Side-chain changes in a nanobody directed against a Bacteroidota cold-shock protein

The nanobody covered a strand face of its target, a cold-shock protein from Bacteroidota, where exposed aromatic side chains were bordered by lysine-rich edges and loops.

Target sequence: MNKGVVKFFKEDKGYGFITNADTGQDIFFHVSDTKDQLFQNDEVTYEETRGKKGMQAINVKLDR

Starting nanobody (VHH): QVQLVESGGGLVQAGGSLRLSCAASGFTVSDKFVGWYRQAPGKEREFVAAILEDGDDTYYADSVKGRFTISRDNAKNTVYLQMNSLKPEDTAVYYCAVYDFSGGGSGDWSVYWGQGTQVTVSS

This is the structural model for those sequences.
Amino acid sequence: MNKGVVKFFKEDKGYGFITNADTGQDIFFHVSDTKDQLFQNDEVTYEETRGKKGMQAINVKLDR
Amino acid sequence: QVQLVESGGGLVQAGGSLRLSCAASGFTVSDKFVGWYRQAPGKEREFVAAILEDGDDTYYADSVKGRFTISRDNAKNTVYLQMNSLKPEDTAVYYCAVYDFSGGGSGDWSVYWGQGTQVTVSS
């Protein structure tokens, strides 16, 4: 389980990026992989997955 | 057929500069998210910079912010990465990626990758 901060979210286009809180690296997410309504600067938890499309964040939800 | 061809890589001394190009054919980049990623030997591919579909919004990894500039030339259907103040840690194969989010929030999305161009920064 990873923690990060939403760097930006383009809701009308359905994608965004998260900055990992530990590494400072940025990871892509698609809105279909989110569990909460997200805004820029929200603190989140997420999982990483690697597939044909590359590395992306999944199961993205607010860190409560 | 969609093709992305990176060029402009090479060997450069620390403190030097390079400009990478990502030339697209088979689609236009003017309305697409275009990103640069890099992968050093033995490491995961990491995000470097992006220019968004709407032309002027850009984002950078913290490690390159202030040193790298992404830009787009719609007339040439090409995206550039200007890399200044290069460090040995920037040594990697650099890839451009084009994302297509035309389905919006509910649609499937796709990504196309180039072949990569090697950047080597010597001390």
């Amino acid at each position: 389980m990873n923690k990060g901060v939403v760097k930006f979210f383009k809701e009308d286009k359905g994608y965004g990026f998260i900055t990992n809180a530990d590494t400072g690296q940025d990871i892509f997410f698609h809105v279909s992989d989110t569990k909460d309504q997200l805004f820029q600067n929200d603190e989140v938890t997420y999982e990483e997955t690697r597939g044909k499309k590359g590395m992306q964040a999944i199961n993205v939800k607010l860190d409560r | 057929q969609v093709q992305l061809v990176e060029s402009g890589g090479g060997l450069v001394q620390a403190g030097g500069s390079l400009r990478l190009s990502c030339a697209a054919s088979g689609f236009t980049v003017s309305d697409k998210f275009v990103g640069w990623y890099r992968q050093a030997p033995g490491k995961e591919r990491e995000f470097v910079a992006a220019i968004l579909e709407d032309g002027d919004d850009t984002y950078y990894a913290d490690s390159v912010k202030g040193r790298f500039t992404i830009s787009r030339d719609n007339a040439k259907n090409t995206v550039y990465l200007q890399m200044n103040s290069l460090k040995p840690e920037d040594t990697a194969v650099y890839y451009c990626a084009v994302y297509d989010f035309s389905g919006g929030g509910s649609g499937d999305w796709s990504v196309y990758w180039g072949q990569g161009t090697q950047v080597t920064v010597s001390s």

All structures and effects came from computation, and none was measured by experiment. Residues were numbered sequentially along each chain, not by an antibody convention. Each step applied one or more changes to the incumbent, the best nanobody so far, and was compared with it.

1. Asp54Gln replaced a CDR2 aspartate that formed a salt bridge with target Lys10. The predicted effect was about neutral for binding, and the starting design remained the incumbent. Gln54 made no lasting contact with the target, suggesting that this salt bridge contributed little.

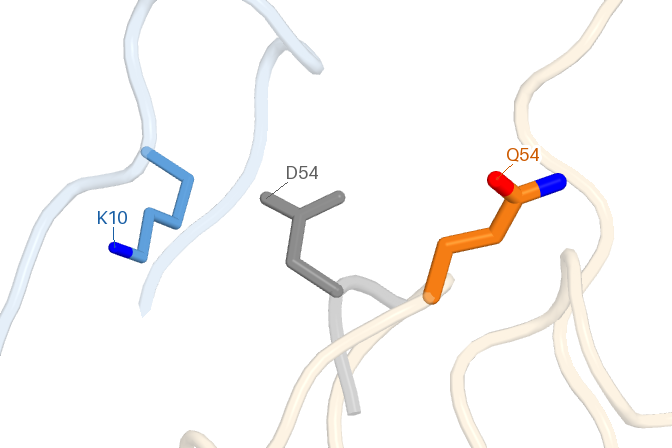
Asp54Gln beside target Lys10, with the old side chain in gray, the new one in orange and target residues in blue. Throughout, dashed lines are the polar contacts of just the one model drawn; a bond that most other predictions lack is treated as absent in the text.

2. Glu53Leu/Tyr99Ile/Trp109Gln altered CDR2 and CDR3. Glu53 had touched target Lys13 and hydrogen-bonded to Tyr15, Tyr99 had rested on target Phe28, and Trp109 had spanned target Phe28, His30, Lys53 and Gln56. Engineered into the incumbent, the set loosened predicted binding greatly and was discarded. The pose shifted, and although Ile99 still met target Phe28, Leu53 disengaged and Gln109 only grazed the surface. The loss of two aromatic side chains was a plausible cause, but no change was isolated.

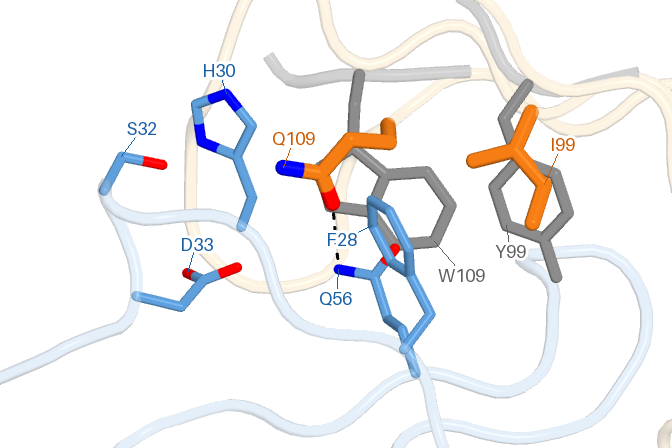
Trp109Gln and Tyr99Ile with target Phe28, His30 and Gln56, the old binder superimposed on the new pose.

3. Glu53Ser/Phe101Ile/Val111Pro changed the same glutamate and two CDR3 residues. Phe101 had lain against target Tyr15 and Phe28, and Val111 against target Lys53. Predicted affinity turned out much lower, and the set was dropped. No reliable binding arrangement emerged, so contacts could not show which change mattered.

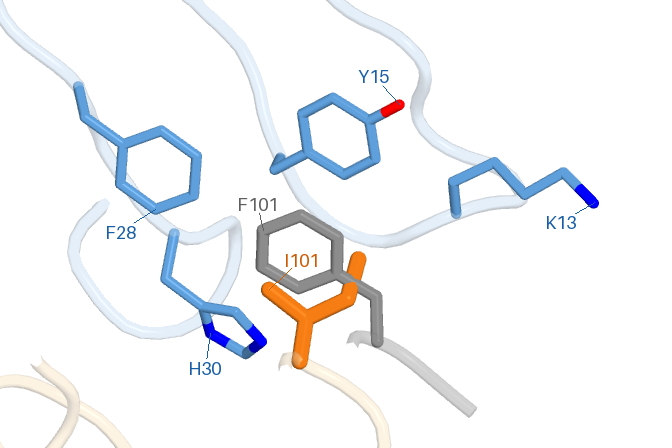
Phe101Ile with target Tyr15, Phe28 and His30.

4. Tyr99Arg put a positive charge in place of the CDR3 ring that touched target Phe28. The model expected binding to fall, and tyrosine was retained. Arg99 still reached that phenylalanine, and binder Gly107 gained a backbone hydrogen bond to target Lys53. A flexible, charged side chain probably made a poorer partner for the ring than tyrosine did.

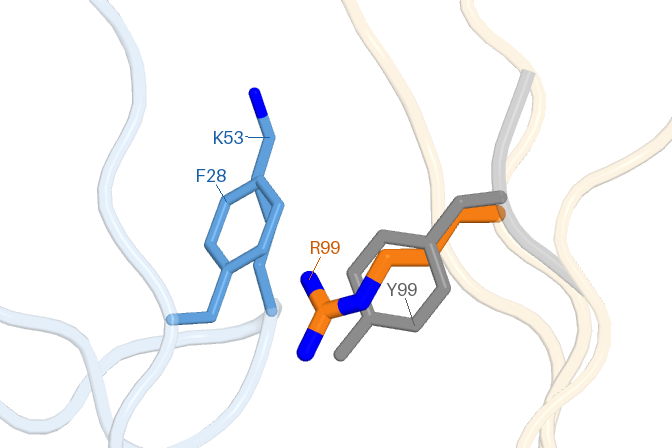
Tyr99Arg with target Phe28 and Lys53.

5. Leu52Arg replaced a CDR2 leucine that lay against target Phe8 and Lys10. The computed effect was unfavorable for binding, and the change was rejected. Arg52 lost the phenylalanine contact and brought its positive charge close to that of the lysine. Repulsion and poorer nonpolar packing were likely causes, even though binder Phe33 now reached target Phe8.

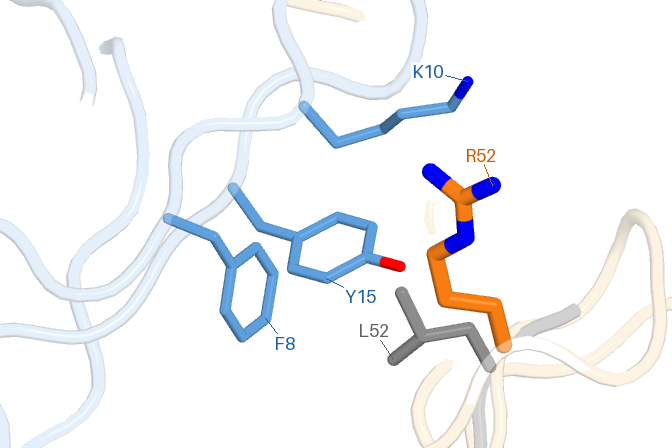
Leu52Arg with target Phe8, Lys10 and Tyr15.

6. Gly105Asp added an acid at a CDR3 position that had only brushed target His30 and Val31. The change roughly preserved predicted binding and was not adopted. Asp105 found no persistent partner, consistent with a peripheral position. Elsewhere, binder Asp57 gained a salt bridge to target Lys10 without evident benefit.

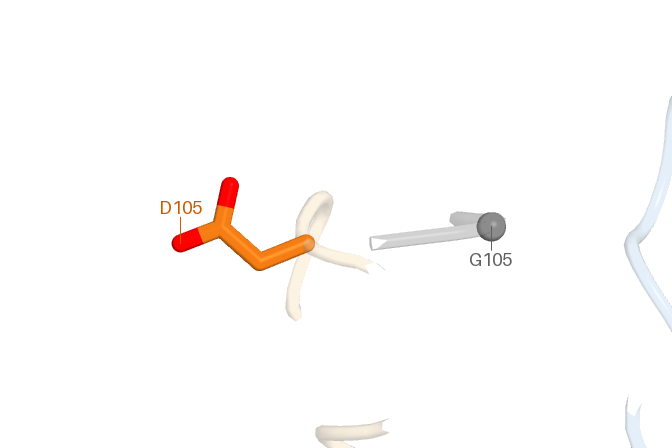
Gly105Asp, with the old binder superimposed on the new pose and no target residue near enough to be drawn.

7. Phe101Tyr added a hydroxyl to the CDR3 ring that contacted target Tyr15 and Phe28. Modelled affinity turned out far lower, and phenylalanine stayed. The complex could not be placed with confidence, leaving no contacts to explain the result. One possibility was that the site had neither room nor a hydrogen-bond partner for the hydroxyl.

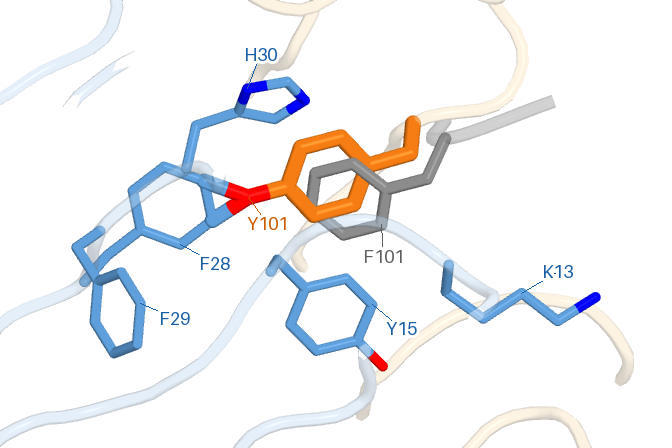
Phe101Tyr with target Tyr15, Phe28 and His30.

8. Glu53Phe replaced the CDR2 acid that touched target Lys13 and hydrogen-bonded to target Tyr15. Binding was expected to fall, and the incumbent stood. Phe53 touched both residues but could not form the hydrogen bond. Nonpolar contact apparently did not substitute for that bond and a negative charge near the lysine.

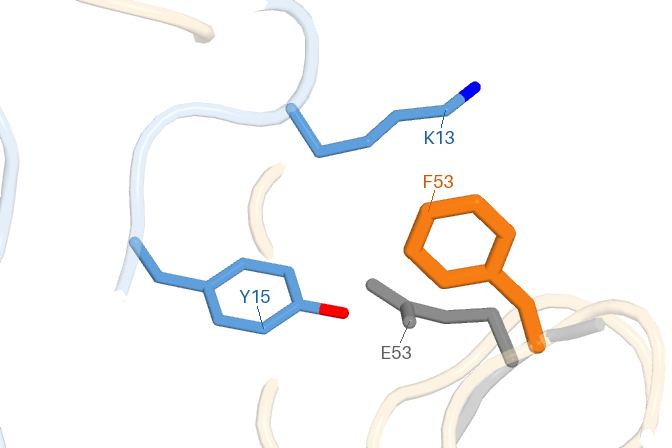
Glu53Phe with target Lys13 and Tyr15.

9. Phe33Met exchanged the CDR1 ring that rested on target Tyr15 and Phe17 for a flexible nonpolar chain. The predicted effect was favorable for binding, and this design became the incumbent. Met33 kept both contacts and also reached target Phe28, probably because it could bend to fit among the three rings. Binder Asp57 gained a salt bridge to target Lys10, and binder Gly107 a backbone hydrogen bond to target Lys53, though both had appeared before without an improvement.

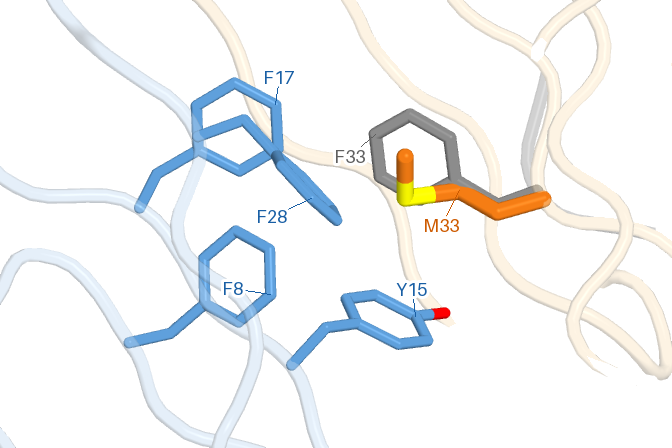
Phe33Met with target Phe8, Tyr15, Phe17 and Phe28.

10. Leu52Asn/Ser106Glu/Gly107Leu altered CDR2 and CDR3. Leu52 had been touching target Phe8, Lys10 and Tyr15, Ser106 had skimmed target Ser32, and the Gly107 backbone had bonded to target Lys53. Together the changes weakened predicted binding sharply and were discarded. Glu106 settled against target Ser32, but Asn52 made only faint contacts and Leu107 lost the backbone bond. Either poorer packing at position 52 or a loop deprived of its flexible glycine could have been responsible.

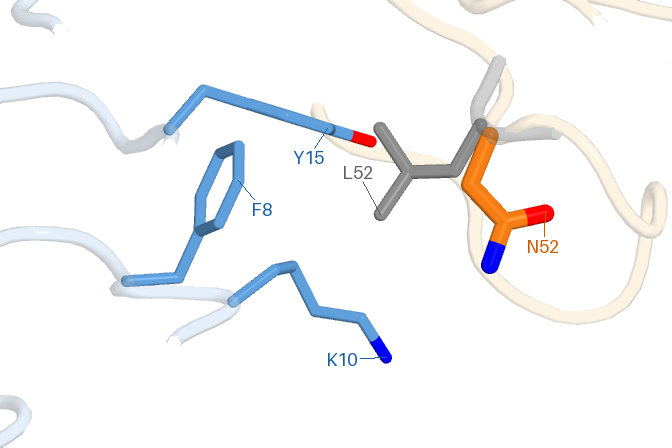
Leu52Asn with target Phe8, Lys10 and Tyr15.

11. Tyr59Lys replaced a CDR2 ring that lay against target Phe8. Computed affinity was essentially unchanged, and the incumbent kept its tyrosine. Lys59 maintained the contact, presumably through its hydrocarbon stem. The bonds from binder Asp57 and Gly107 disappeared at little apparent cost, which again suggested that they were secondary.

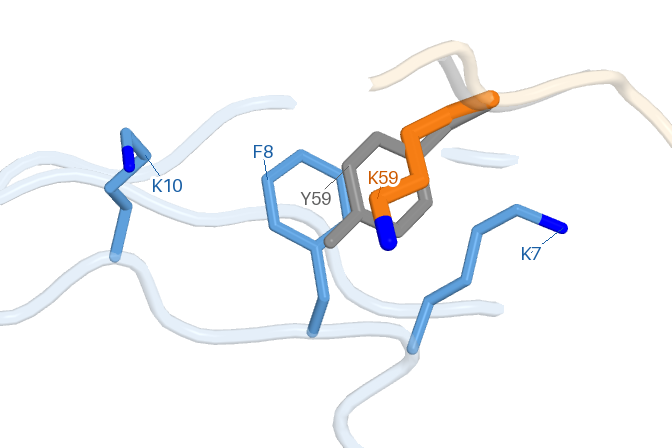
Tyr59Lys with target Lys7, Phe8 and Lys10.

12. Gly55Asp/Gly104Ser/Trp109Tyr changed two glycines, in CDR2 and CDR3 respectively, that had no stable target contact. It also replaced the tryptophan that covered target Phe28, His30, Lys53 and Gln56. The model expected binding to rise, and all three changes joined Met33 in the new incumbent. Asp55 formed a salt bridge with target Lys13, which also gained contacts with binder Leu52 and the Glu53 backbone. Tyr109 retained most of the tryptophan's packing and its backbone bond to target Lys53, and added a hydrogen bond to target Gln56. Ser104 found no steady partner. The new polar bonds offered a likely explanation, although the individual contributions were not separated.

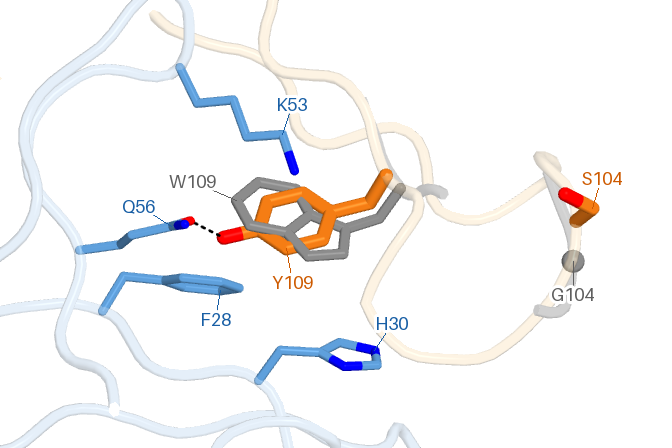
Trp109Tyr and Gly104Ser with target Phe28, His30, Lys53 and Gln56.

13. Met33Ala/Tyr59Lys/Tyr99Phe changed three residues facing the aromatic surface. Met33 had contacted target Tyr15, Phe17 and Phe28, Tyr59 target Phe8 and Lys10, and Tyr99 target Phe28. The predicted effect was strongly unfavorable for binding, and the set was rejected. Lys59 and Phe99 kept their aromatic partners, but Ala33 scarcely reached target Tyr15, and the recently gained contacts with target Lys13 vanished. Because Tyr59Lys had been tolerated earlier, a gap left by alanine was the leading suspect, though Phe99 could not be excluded.

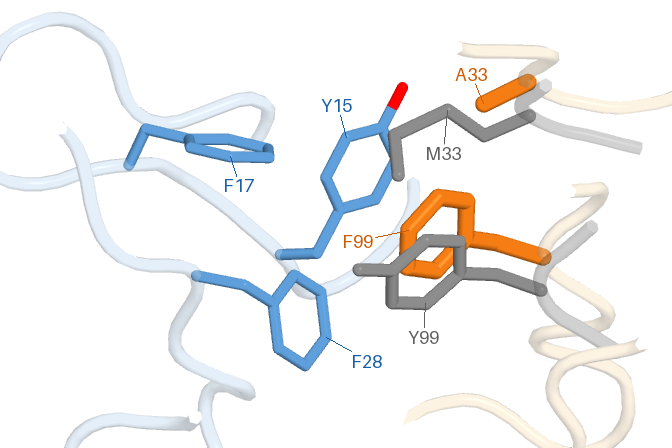
Met33Ala and Tyr99Phe with target Tyr15, Phe17 and Phe28.

14. Tyr109Asp removed the CDR3 ring that covered target Phe28, His30 and Lys53 and hydrogen-bonded to target Gln56. Introduced into the incumbent, it loosened modelled binding and was not kept. Asp109 made only marginal contact with target Lys53, and binder Val111 lost its hold on that lysine. A short acid apparently could not replace a broad ring, even with a positive charge nearby.

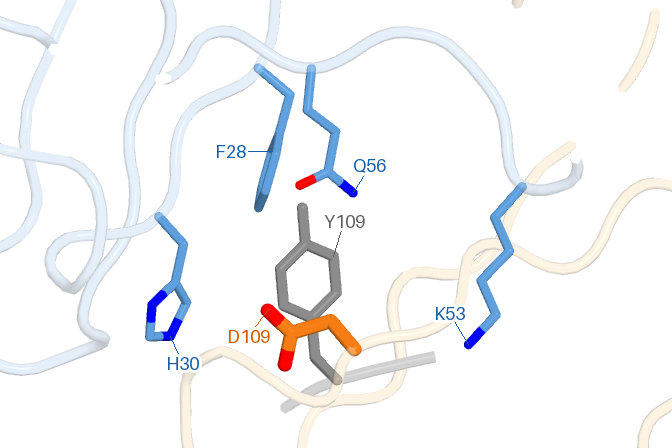
Tyr109Asp with target Phe28, His30, Lys53 and Gln56.

15. Met33Phe/Asp55Gly/Tyr109Trp restored three starting residues. Met33 had spanned three target rings, Asp55 had paired with target Lys13, and Tyr109 had bonded to target Gln56. Predicted affinity turned out much lower, and the incumbent was retained. Phe33 did not reach target Phe28, the salt bridge was lost, and Trp109 touched target Gln56 without a hydrogen bond. Since Ser104 was still present, it seemed unable to sustain the earlier gains alone.

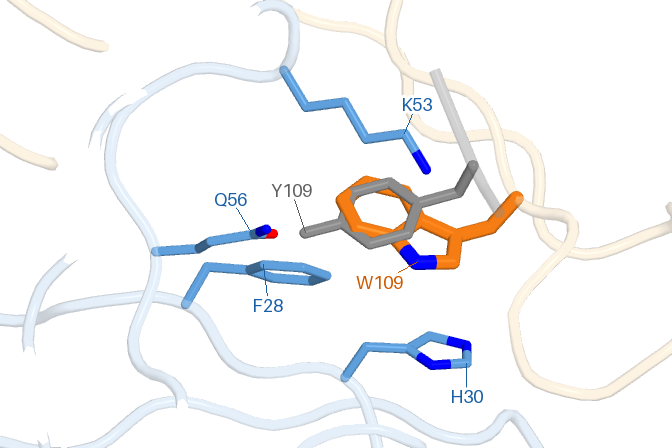
Tyr109Trp with target Phe28, His30, Lys53 and Gln56.

16. Glu53Met/Tyr59Arg/Tyr99Ile replaced the acid bonded to target Lys13 and Tyr15, the ring beside target Phe8 and Lys10, and the ring on target Phe28. Binding was expected to fall steeply, and none of the changes was carried forward. No dependable pose was obtained, so the cause remained unresolved, although single changes at positions 53 and 99 had also fared poorly.

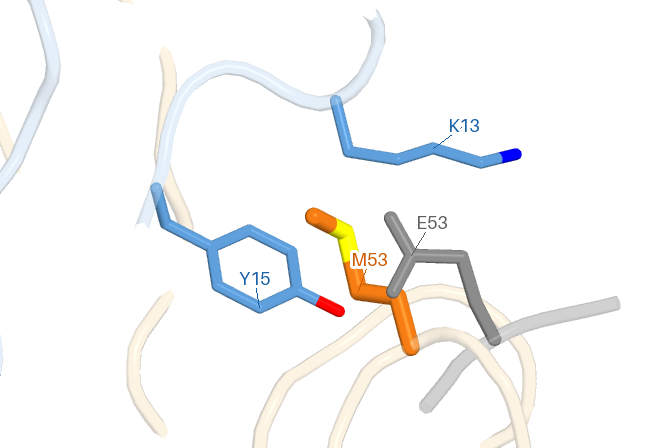
Glu53Met with target Lys13 and Tyr15.

17. Phe101Asp replaced the CDR3 ring that by then touched target Tyr15, Phe28 and His30. The computed effect was unfavorable for binding, and the change was dropped. Asp101 held no consistent contact, binder Tyr109 detached from target Lys53, and framework Glu44 lost its salt bridge to target Arg50. Taken with the tyrosine result, this suggested a site suited to a wholly nonpolar ring.

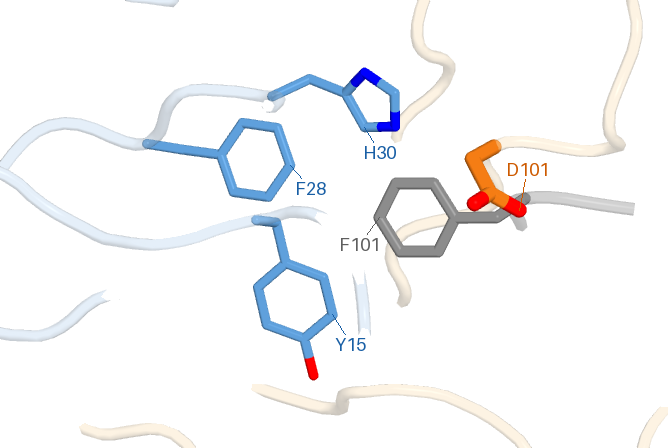
Phe101Asp with target Tyr15, Phe28 and His30.

18. Leu52Tyr/Glu53Asn/Asp57Glu altered three CDR2 residues. Leu52 had contacted target Phe8, Lys10, Lys13 and Tyr15, Glu53 had bonded to the last two, and Asp57 had paired with target Lys10. The combination greatly loosened predicted binding and was discarded. Glu57 kept the salt bridge, but Tyr52 lost target Phe8, Asn53 lost both hydrogen bonds, and binder Asp55 no longer paired with target Lys13. Disruption of this network probably explained the decline, without implicating any one change.

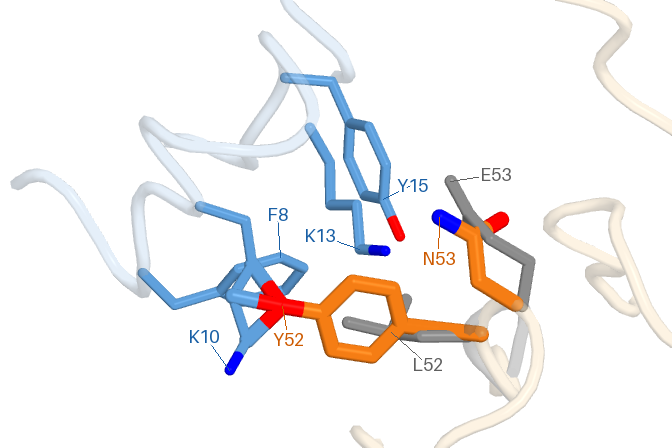
Leu52Tyr and Glu53Asn with target Phe8, Lys10, Lys13 and Tyr15.

19. Met33Tyr/Glu53Phe/Tyr109Glu changed one residue in each CDR. Met33 had sat among the target's rings, Glu53 had bonded to target Lys13 and Tyr15, and Tyr109 had covered target Phe28, His30 and Lys53. Modelled affinity was far lower, and the incumbent stood. No trustworthy complex was available to interpret, but Glu53Phe and an acid at position 109 had each been detrimental alone.

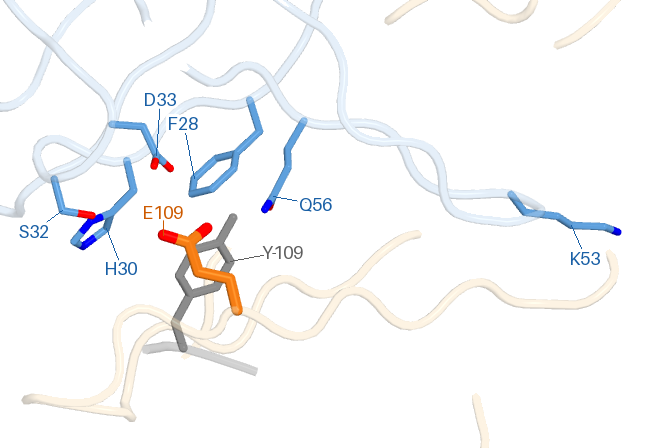
Tyr109Glu with target Phe28, His30, Lys53 and Gln56.

The best design overall came from step 12 and carried Phe33Met/Gly55Asp/Gly104Ser/Trp109Tyr. Its interface was modelled with confidence, and its predicted binding was far better than that of the starting nanobody.

Final nanobody: QVQLVESGGGLVQAGGSLRLSCAASGFTVSDKMVGWYRQAPGKEREFVAAILEDDDDTYYADSVKGRFTISRDNAKNTVYLQMNSLKPEDTAVYYCAVYDFSGSGSGDYSVYWGQGTQVTVSS

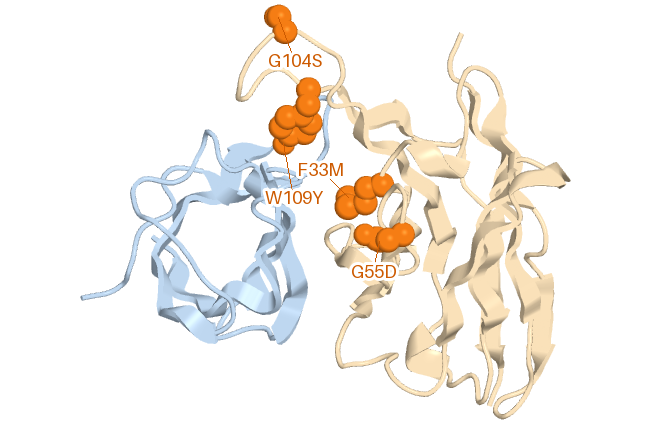
The whole final complex, with the target in pale blue, the binder in pale orange and side chains that differ from the start as orange spheres.

The predictions favored a binder that covered target Tyr15, Phe17 and Phe28 with closely fitting nonpolar and aromatic side chains: flexible methionine at binder position 33, tyrosine at 99 and phenylalanine at 101. Position 109 appeared to need a broad ring over target Phe28, His30 and Lys53, with tyrosine also able to bond to target Gln56. At the lysine-rich edge, the preferred CDR2 combined Leu52 against target Phe8, Glu53 bonded to target Lys13 and Tyr15, and Asp55 paired with target Lys13, although Asp55 and Tyr109 were only ever introduced together. Binder positions 54, 59 and 105 each tolerated the one change tested alone, and the framework contacts were not probed. The predictions argued against a positive charge at 52 or 99, replacing the acid at 53, trading the ring at 101 or 109 for an acid, and adding even a hydroxyl to binder Phe101.